Mutations in a minibinder against an Acer MATH domain-containing protein

Target, the Acer MATH domain-containing protein: MFSFTYVGCCRKIQLYPKGRRHGNGSHLSLYLVTVDSTTLSPASKIYAEFTLRILDQVQARHIAGKGNYWYSASNPETGWARFATTSYFNQHGNGLLVKDVCLVEAEVTIHGIASAL

Starting minibinder: MTTTYTVRYIEAPTGDPDGEPSLEALDPDGRLAAVVYLDFARGRVDVEIEDVPLRDAPALLRAMAAGLEEVRRARQ

All structures and binding effects described here are computed estimates, not experimental measurements.

Step 1. Changing D to T at binder position 16 and G to S at position 19, both in a loop, is expected to help. D16 hydrogen-bonds to target T85, whereas T16 gives up that bonding and lies against target I63 while still touching Y88. These hydrophobic neighbours may suit threonine's methyl group better than a charge. S19 makes no lasting contact, but neither mutation is tested alone. The pair is carried forward in the template, the best design so far.

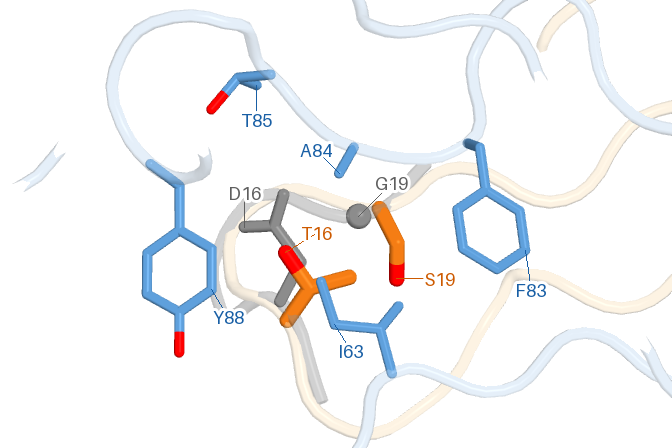
D to T at position 16 and G to S at 19 are shown near target I63, T85 and Y88, with old side chains gray, new ones orange and target residues blue. Each close-up shows one of several predicted models, with close polar atoms joined by dashes; only those that persist from model to model count as bonds in the text.

Step 2. P to L at loop position 13 is predicted to be deleterious. Leucine keeps proline's contacts with target W80 and F83 and adds I63 and A64, but binder I10 and E11 lose their hold on W80. Proline's rigid ring may be what keeps these neighbours in place.

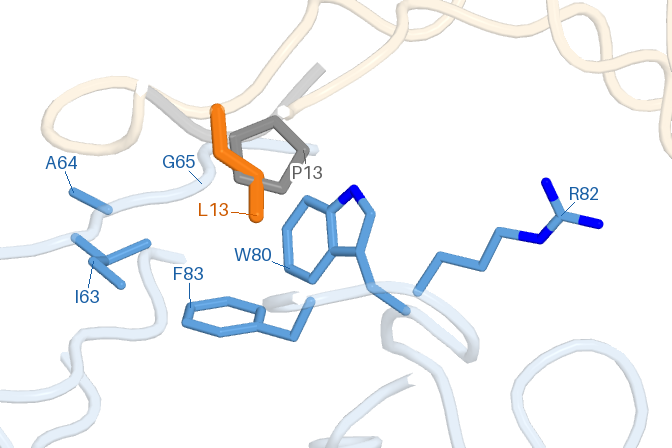
P to L at position 13 is shown with target I63, A64, W80 and F83.

Step 3. With P to W at position 13 and E to L at strand position 48, the design is expected to be a much weaker binder. No reliable bound arrangement emerges. Tryptophan may crowd proline's site by target W80 and F83, and leucine cannot reproduce the E48 side-chain hydrogen bond to target H22.

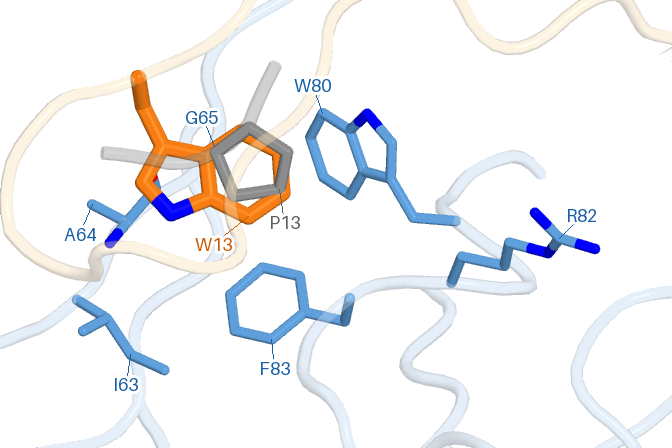
P to W at position 13 is shown with target W80 and F83.

Step 4. E to T at loop position 20 is predicted to be neutral. The salt bridge to target R82 disappears with no new contact in its place, suggesting that this charge pair contributes little. The template keeps E20.

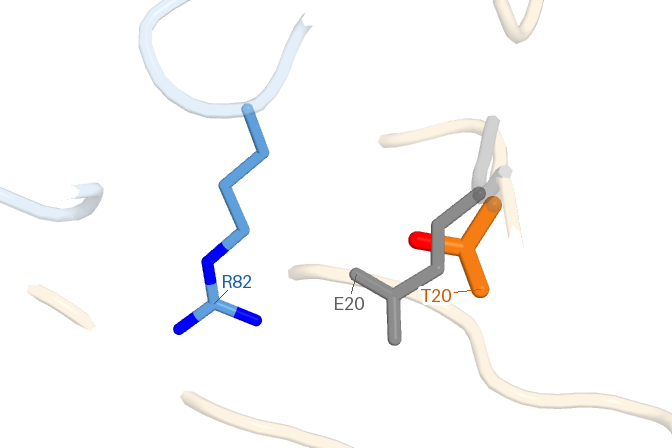
E to T at position 20 is shown with target R82.

Step 5. Combining T to W at position 16 with Y to L at strand position 37 is expected to hurt badly. The complex cannot be modelled with confidence. Tryptophan may be too large beside target I63 and Y88, or leucine may poorly replace the tyrosine that rests against target H22 and R82.

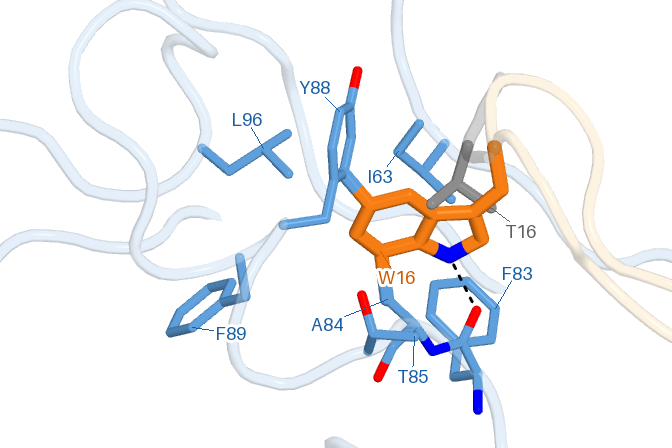
T to W at position 16 is shown with target I63, F83 and Y88.

Step 6. R to Q at loop position 31 is expected to make little difference. Arginine only grazes target S74 and N75, and glutamine has no persistent partner, as befits a peripheral site. The mutation is not kept.

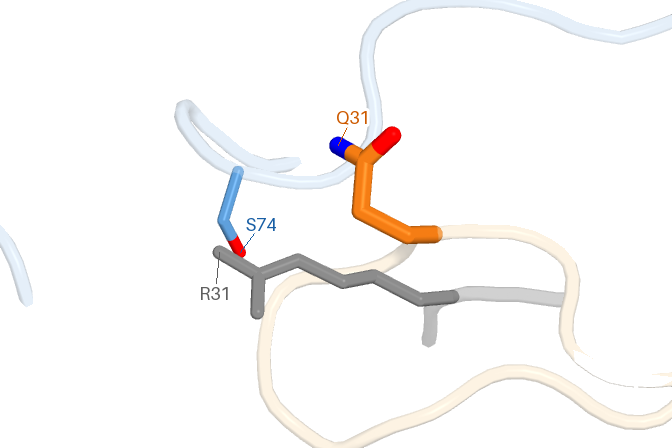
R to Q at position 31 is shown with target S74.

Step 7. G to N at loop position 15, together with D to W at strand position 39, is predicted to be beneficial. Where glycine only skims the target, N15 hydrogen-bonds to target R61 and the backbone of H62. D39 has no stable partner, but W39 lies against target H27 and R82, whose flat side-chain groups suit an aromatic ring. R82 also trades its salt bridges with binder E20 and D46 for a hydrogen-bond network involving binder S22 and the backbone of E20 and P21. Either mutation could drive the gain, and both enter the template.

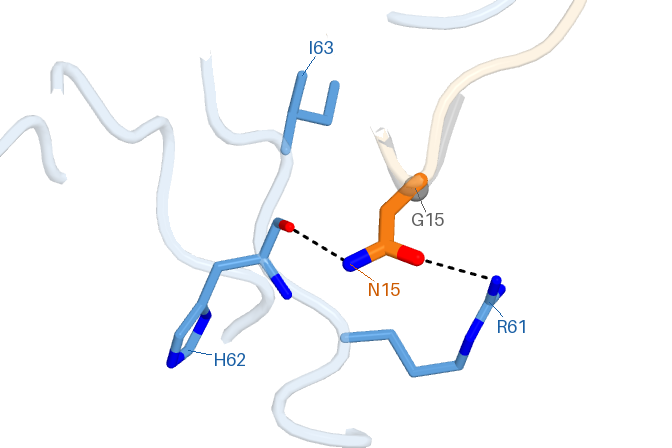
G to N at position 15 is shown with target R61, H62 and I63.

Step 8. A to R at loop position 12 is expected to give a much weaker binder. Neither residue steadily touches the target, yet the network linking binder positions 20–22 to target R82 is lost and the D46 salt bridge returns. The effect appears indirect, perhaps because a long, charged side chain reshapes the loop.

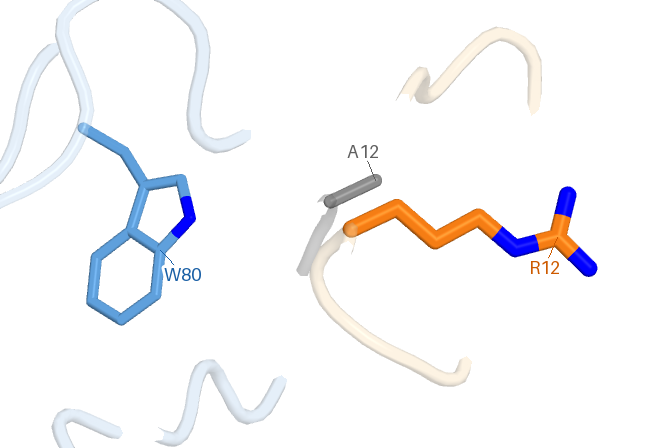
A to R at position 12 is shown with target W80.

Step 9. R to K at strand position 8, paired with P to A at loop position 17, is expected to hurt. K8 preserves the hydrogen bond to the backbone of target N68, and A17 still touches target Y88. The contacts do not explain the decline, although losing proline may loosen the loop.

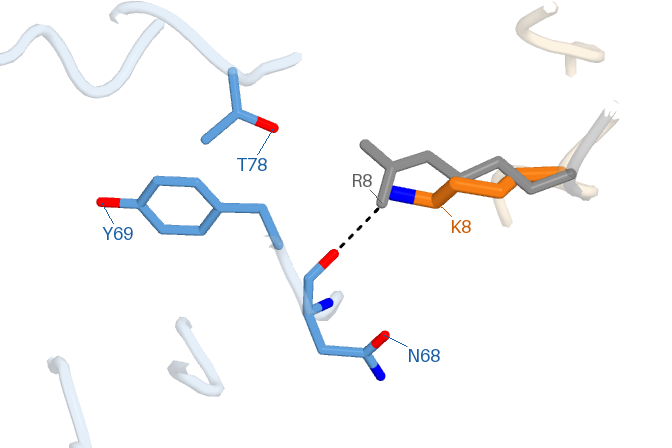
R to K at position 8 is shown with target N68, Y69 and T78.

Step 10. Two strand mutations, L to F at position 38 and E to L at position 48, are predicted to be deleterious. Position 38 loses its backbone hydrogen bond to target R82, and the network around that arginine goes too. L48 still touches target H22 but lacks glutamate's hydrogen bonding to it and the salt bridge to target R21, regained since step 1. Either set of losses could account for the result.

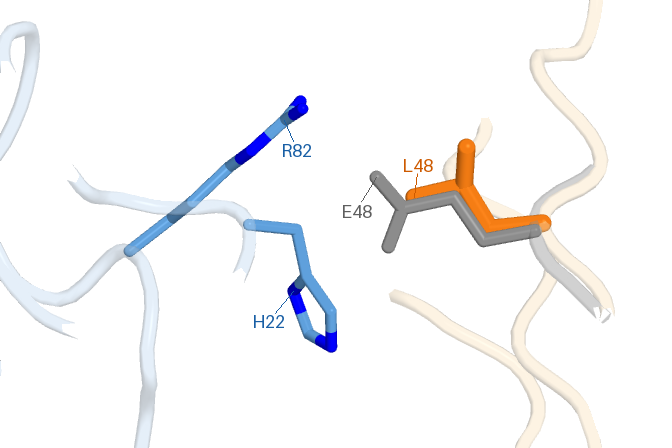
E to L at position 48 is shown with target H22 and R82, the old binder overlaid on the new pose.

Step 11. Introducing P to I at position 13 and N to L at position 15 is expected to hurt severely. The prediction yields no trustworthy binding mode. Isoleucine removes the proline ring from beside target W80 and F83, and leucine's side chain cannot hydrogen-bond to target R61 or H62. Their separate effects are unknown.

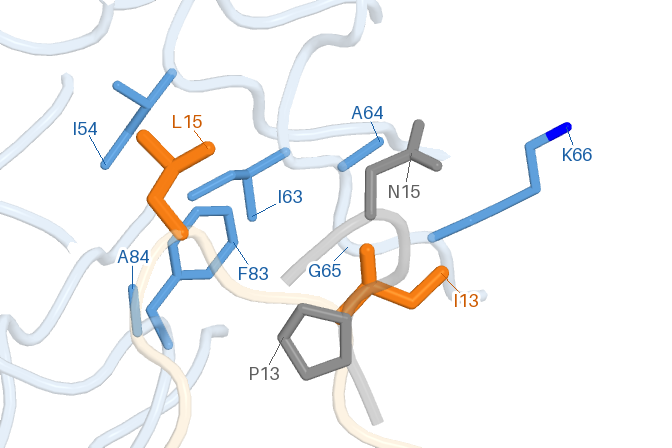
P to I at position 13 and N to L at 15 are shown near target I63, A64 and F83, the variant overlaid on the earlier design's pose.

Step 12. The variant with Y to S at position 37 is expected to be a weaker binder. Serine hydrogen-bonds to target R82 but gives up tyrosine's broad contact with target H22, A81 and R82. The arginine leaves its network for the old salt bridges, suggesting that the tyrosine helps position it.

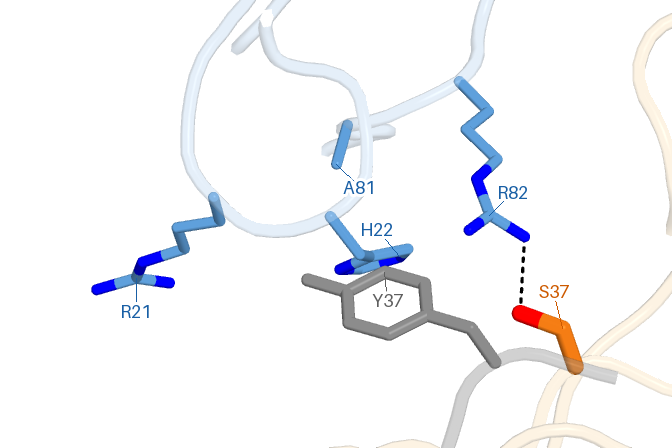
Y to S at position 37 is shown with target H22, A81 and R82.

Step 13. P to T at position 13 with E to R at loop position 50 is predicted to be deleterious. T13 keeps contact with target W80 and F83, reaches A64 and G65, and hydrogen-bonds to the F83 backbone. R50, however, replaces the salt bridge to target R21 with a nearby like charge. Repulsion, the loss of proline's rigidity, or both may outweigh the added contacts.

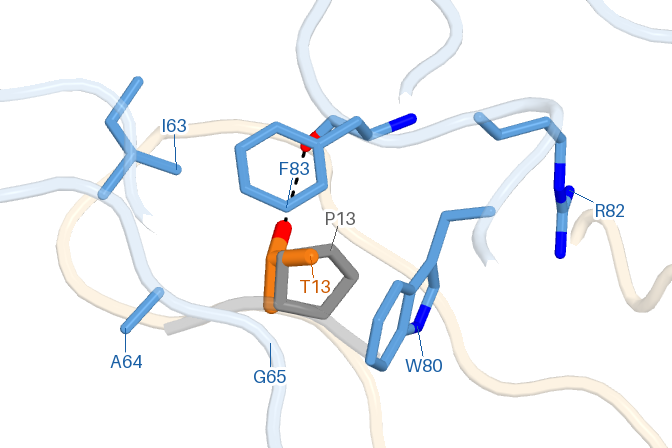
P to T at position 13 is shown with target A64, G65, W80 and F83.

Step 14. N to D at position 15 and Y to F at position 37 are together expected to hurt greatly. No dependable complex is obtained, so the cause is uncertain. Aspartate lacks the amide donor that probably bonds to the backbone of target H62, while phenylalanine keeps the ring used against target H22 and R82 but drops the hydroxyl.

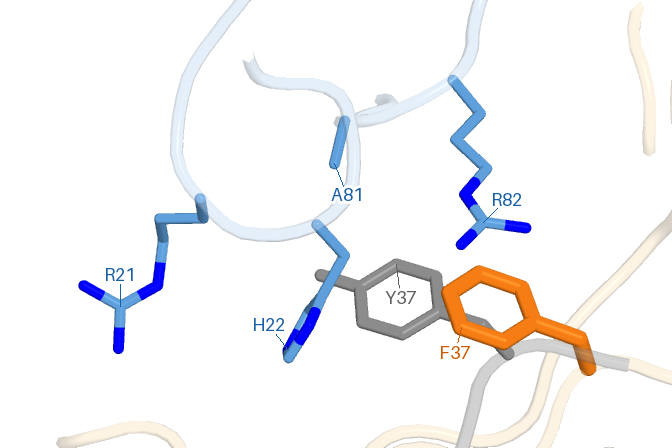
Y to F at position 37 is shown with target H22, A81 and R82.

Step 15. D to H at both loop position 29 and strand position 46 is predicted to be strongly deleterious. Position 29 stays in marginal contact with target S74. H46 loses aspartate's contact with target H22, and the R82 network dissolves. The damage may come from this rearrangement, though it cannot be assigned to either histidine.

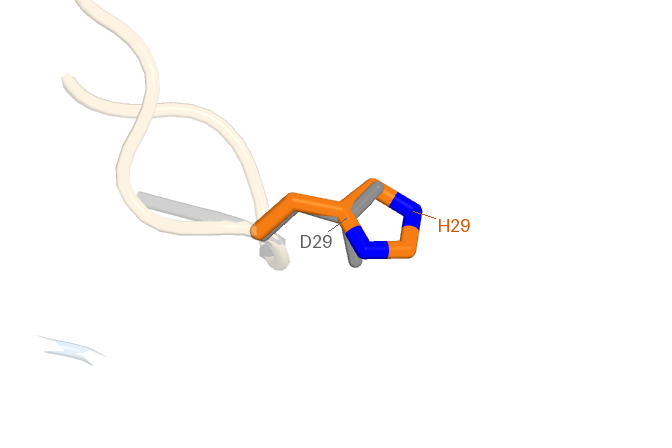
D to H at position 29 is shown with the old binder overlaid on the new pose and no target residue near enough to draw.

Step 16. D to Y at position 46 is expected to produce a stronger binder. Like aspartate, tyrosine sits against target H22, and binder W39 now also touches and hydrogen-bonds to that histidine. The larger side chain may help enclose H22, something histidine does not achieve in step 15. Y46 joins the template.

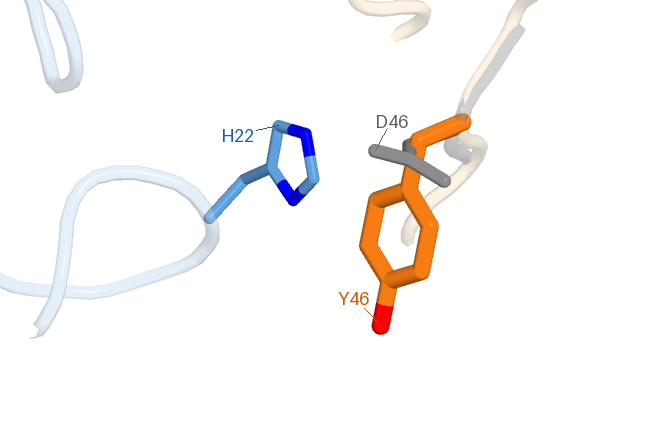
D to Y at position 46 is shown with target H22.

Step 17. P to I at position 17 is expected to hurt substantially. Proline rests on target Y88, whereas isoleucine loses it and only brushes target T85. Binder D18 and S19 form new hydrogen bonds, but the R82 network breaks. As step 9 also suggests, proline may set the path of this loop.

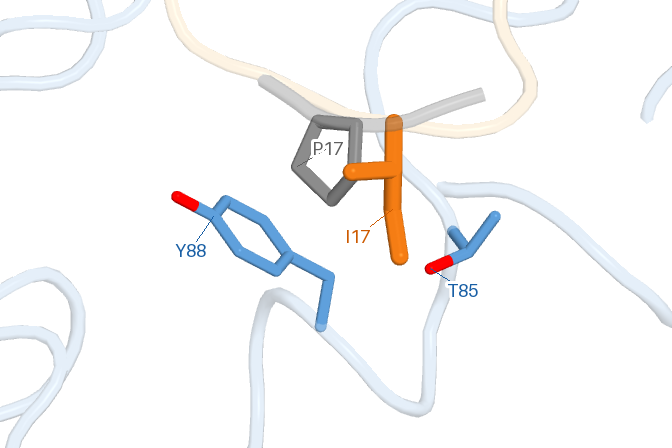
P to I at position 17 is shown with target T85 and Y88.

Step 18. A to E at position 12 is predicted to be highly deleterious. Glutamate, like alanine, makes no sustained target contact, and the R82 network gives way to a salt bridge with binder E20. Since arginine fares similarly here, the loop probably needs a small or uncharged residue.

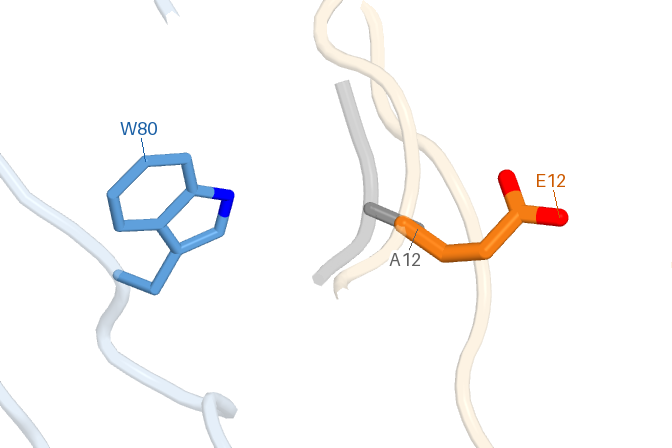
A to E at position 12 is shown with target W80.

The best design is the template from step 16, carrying G to N at position 15, D to T at 16, G to S at 19, D to W at 39 and D to Y at 46. It is expected to be a much stronger binder than the starting design, and its interface is modelled with confidence.

Final minibinder: MTTTYTVRYIEAPTNTPDSEPSLEALDPDGRLAAVVYLWFARGRVYVEIEDVPLRDAPALLRAMAAGLEEVRRARQ

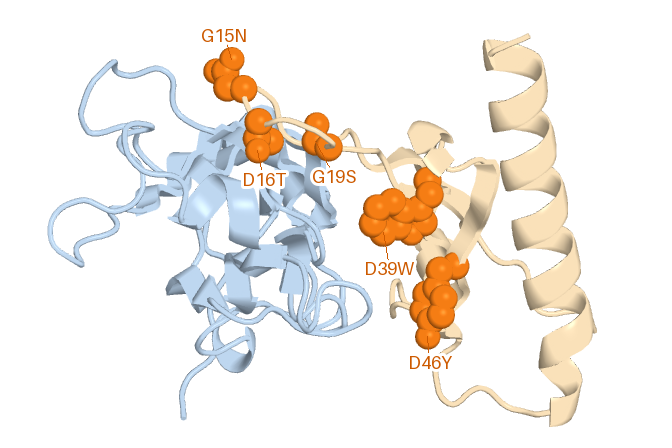
The whole final complex is shown with the target pale blue, the binder pale orange and side chains that differ from the start as orange spheres.

For this target, the predictions favor a binder loop with proline at 13 against target W80 and F83, and at 17 against Y88. Between them, they favor a hydrogen-bonding amide at 15 for target R61 and H62, and a compact, uncharged residue at 16 beside I63. On the binder's strands, they favor Y37, W39 and Y46 around target H22, with the first two also covering R82. Acidic residues at 48 and 50 complement target R21. The preferences at 15, 16, 39, 48 and 50 rest on paired mutations and are less certain.

The predictions argue against replacing either proline, placing a long, charged side chain at 12, shrinking Y37, or bringing positive charge near target R21. Binder positions 20 and 31 tolerate the polar replacements tried. Most consistently, the predictions favor keeping target R82 hydrogen-bonded to binder positions 20–22: every variant seen to lose this network is expected to bind more weakly, even when it gains salt bridges.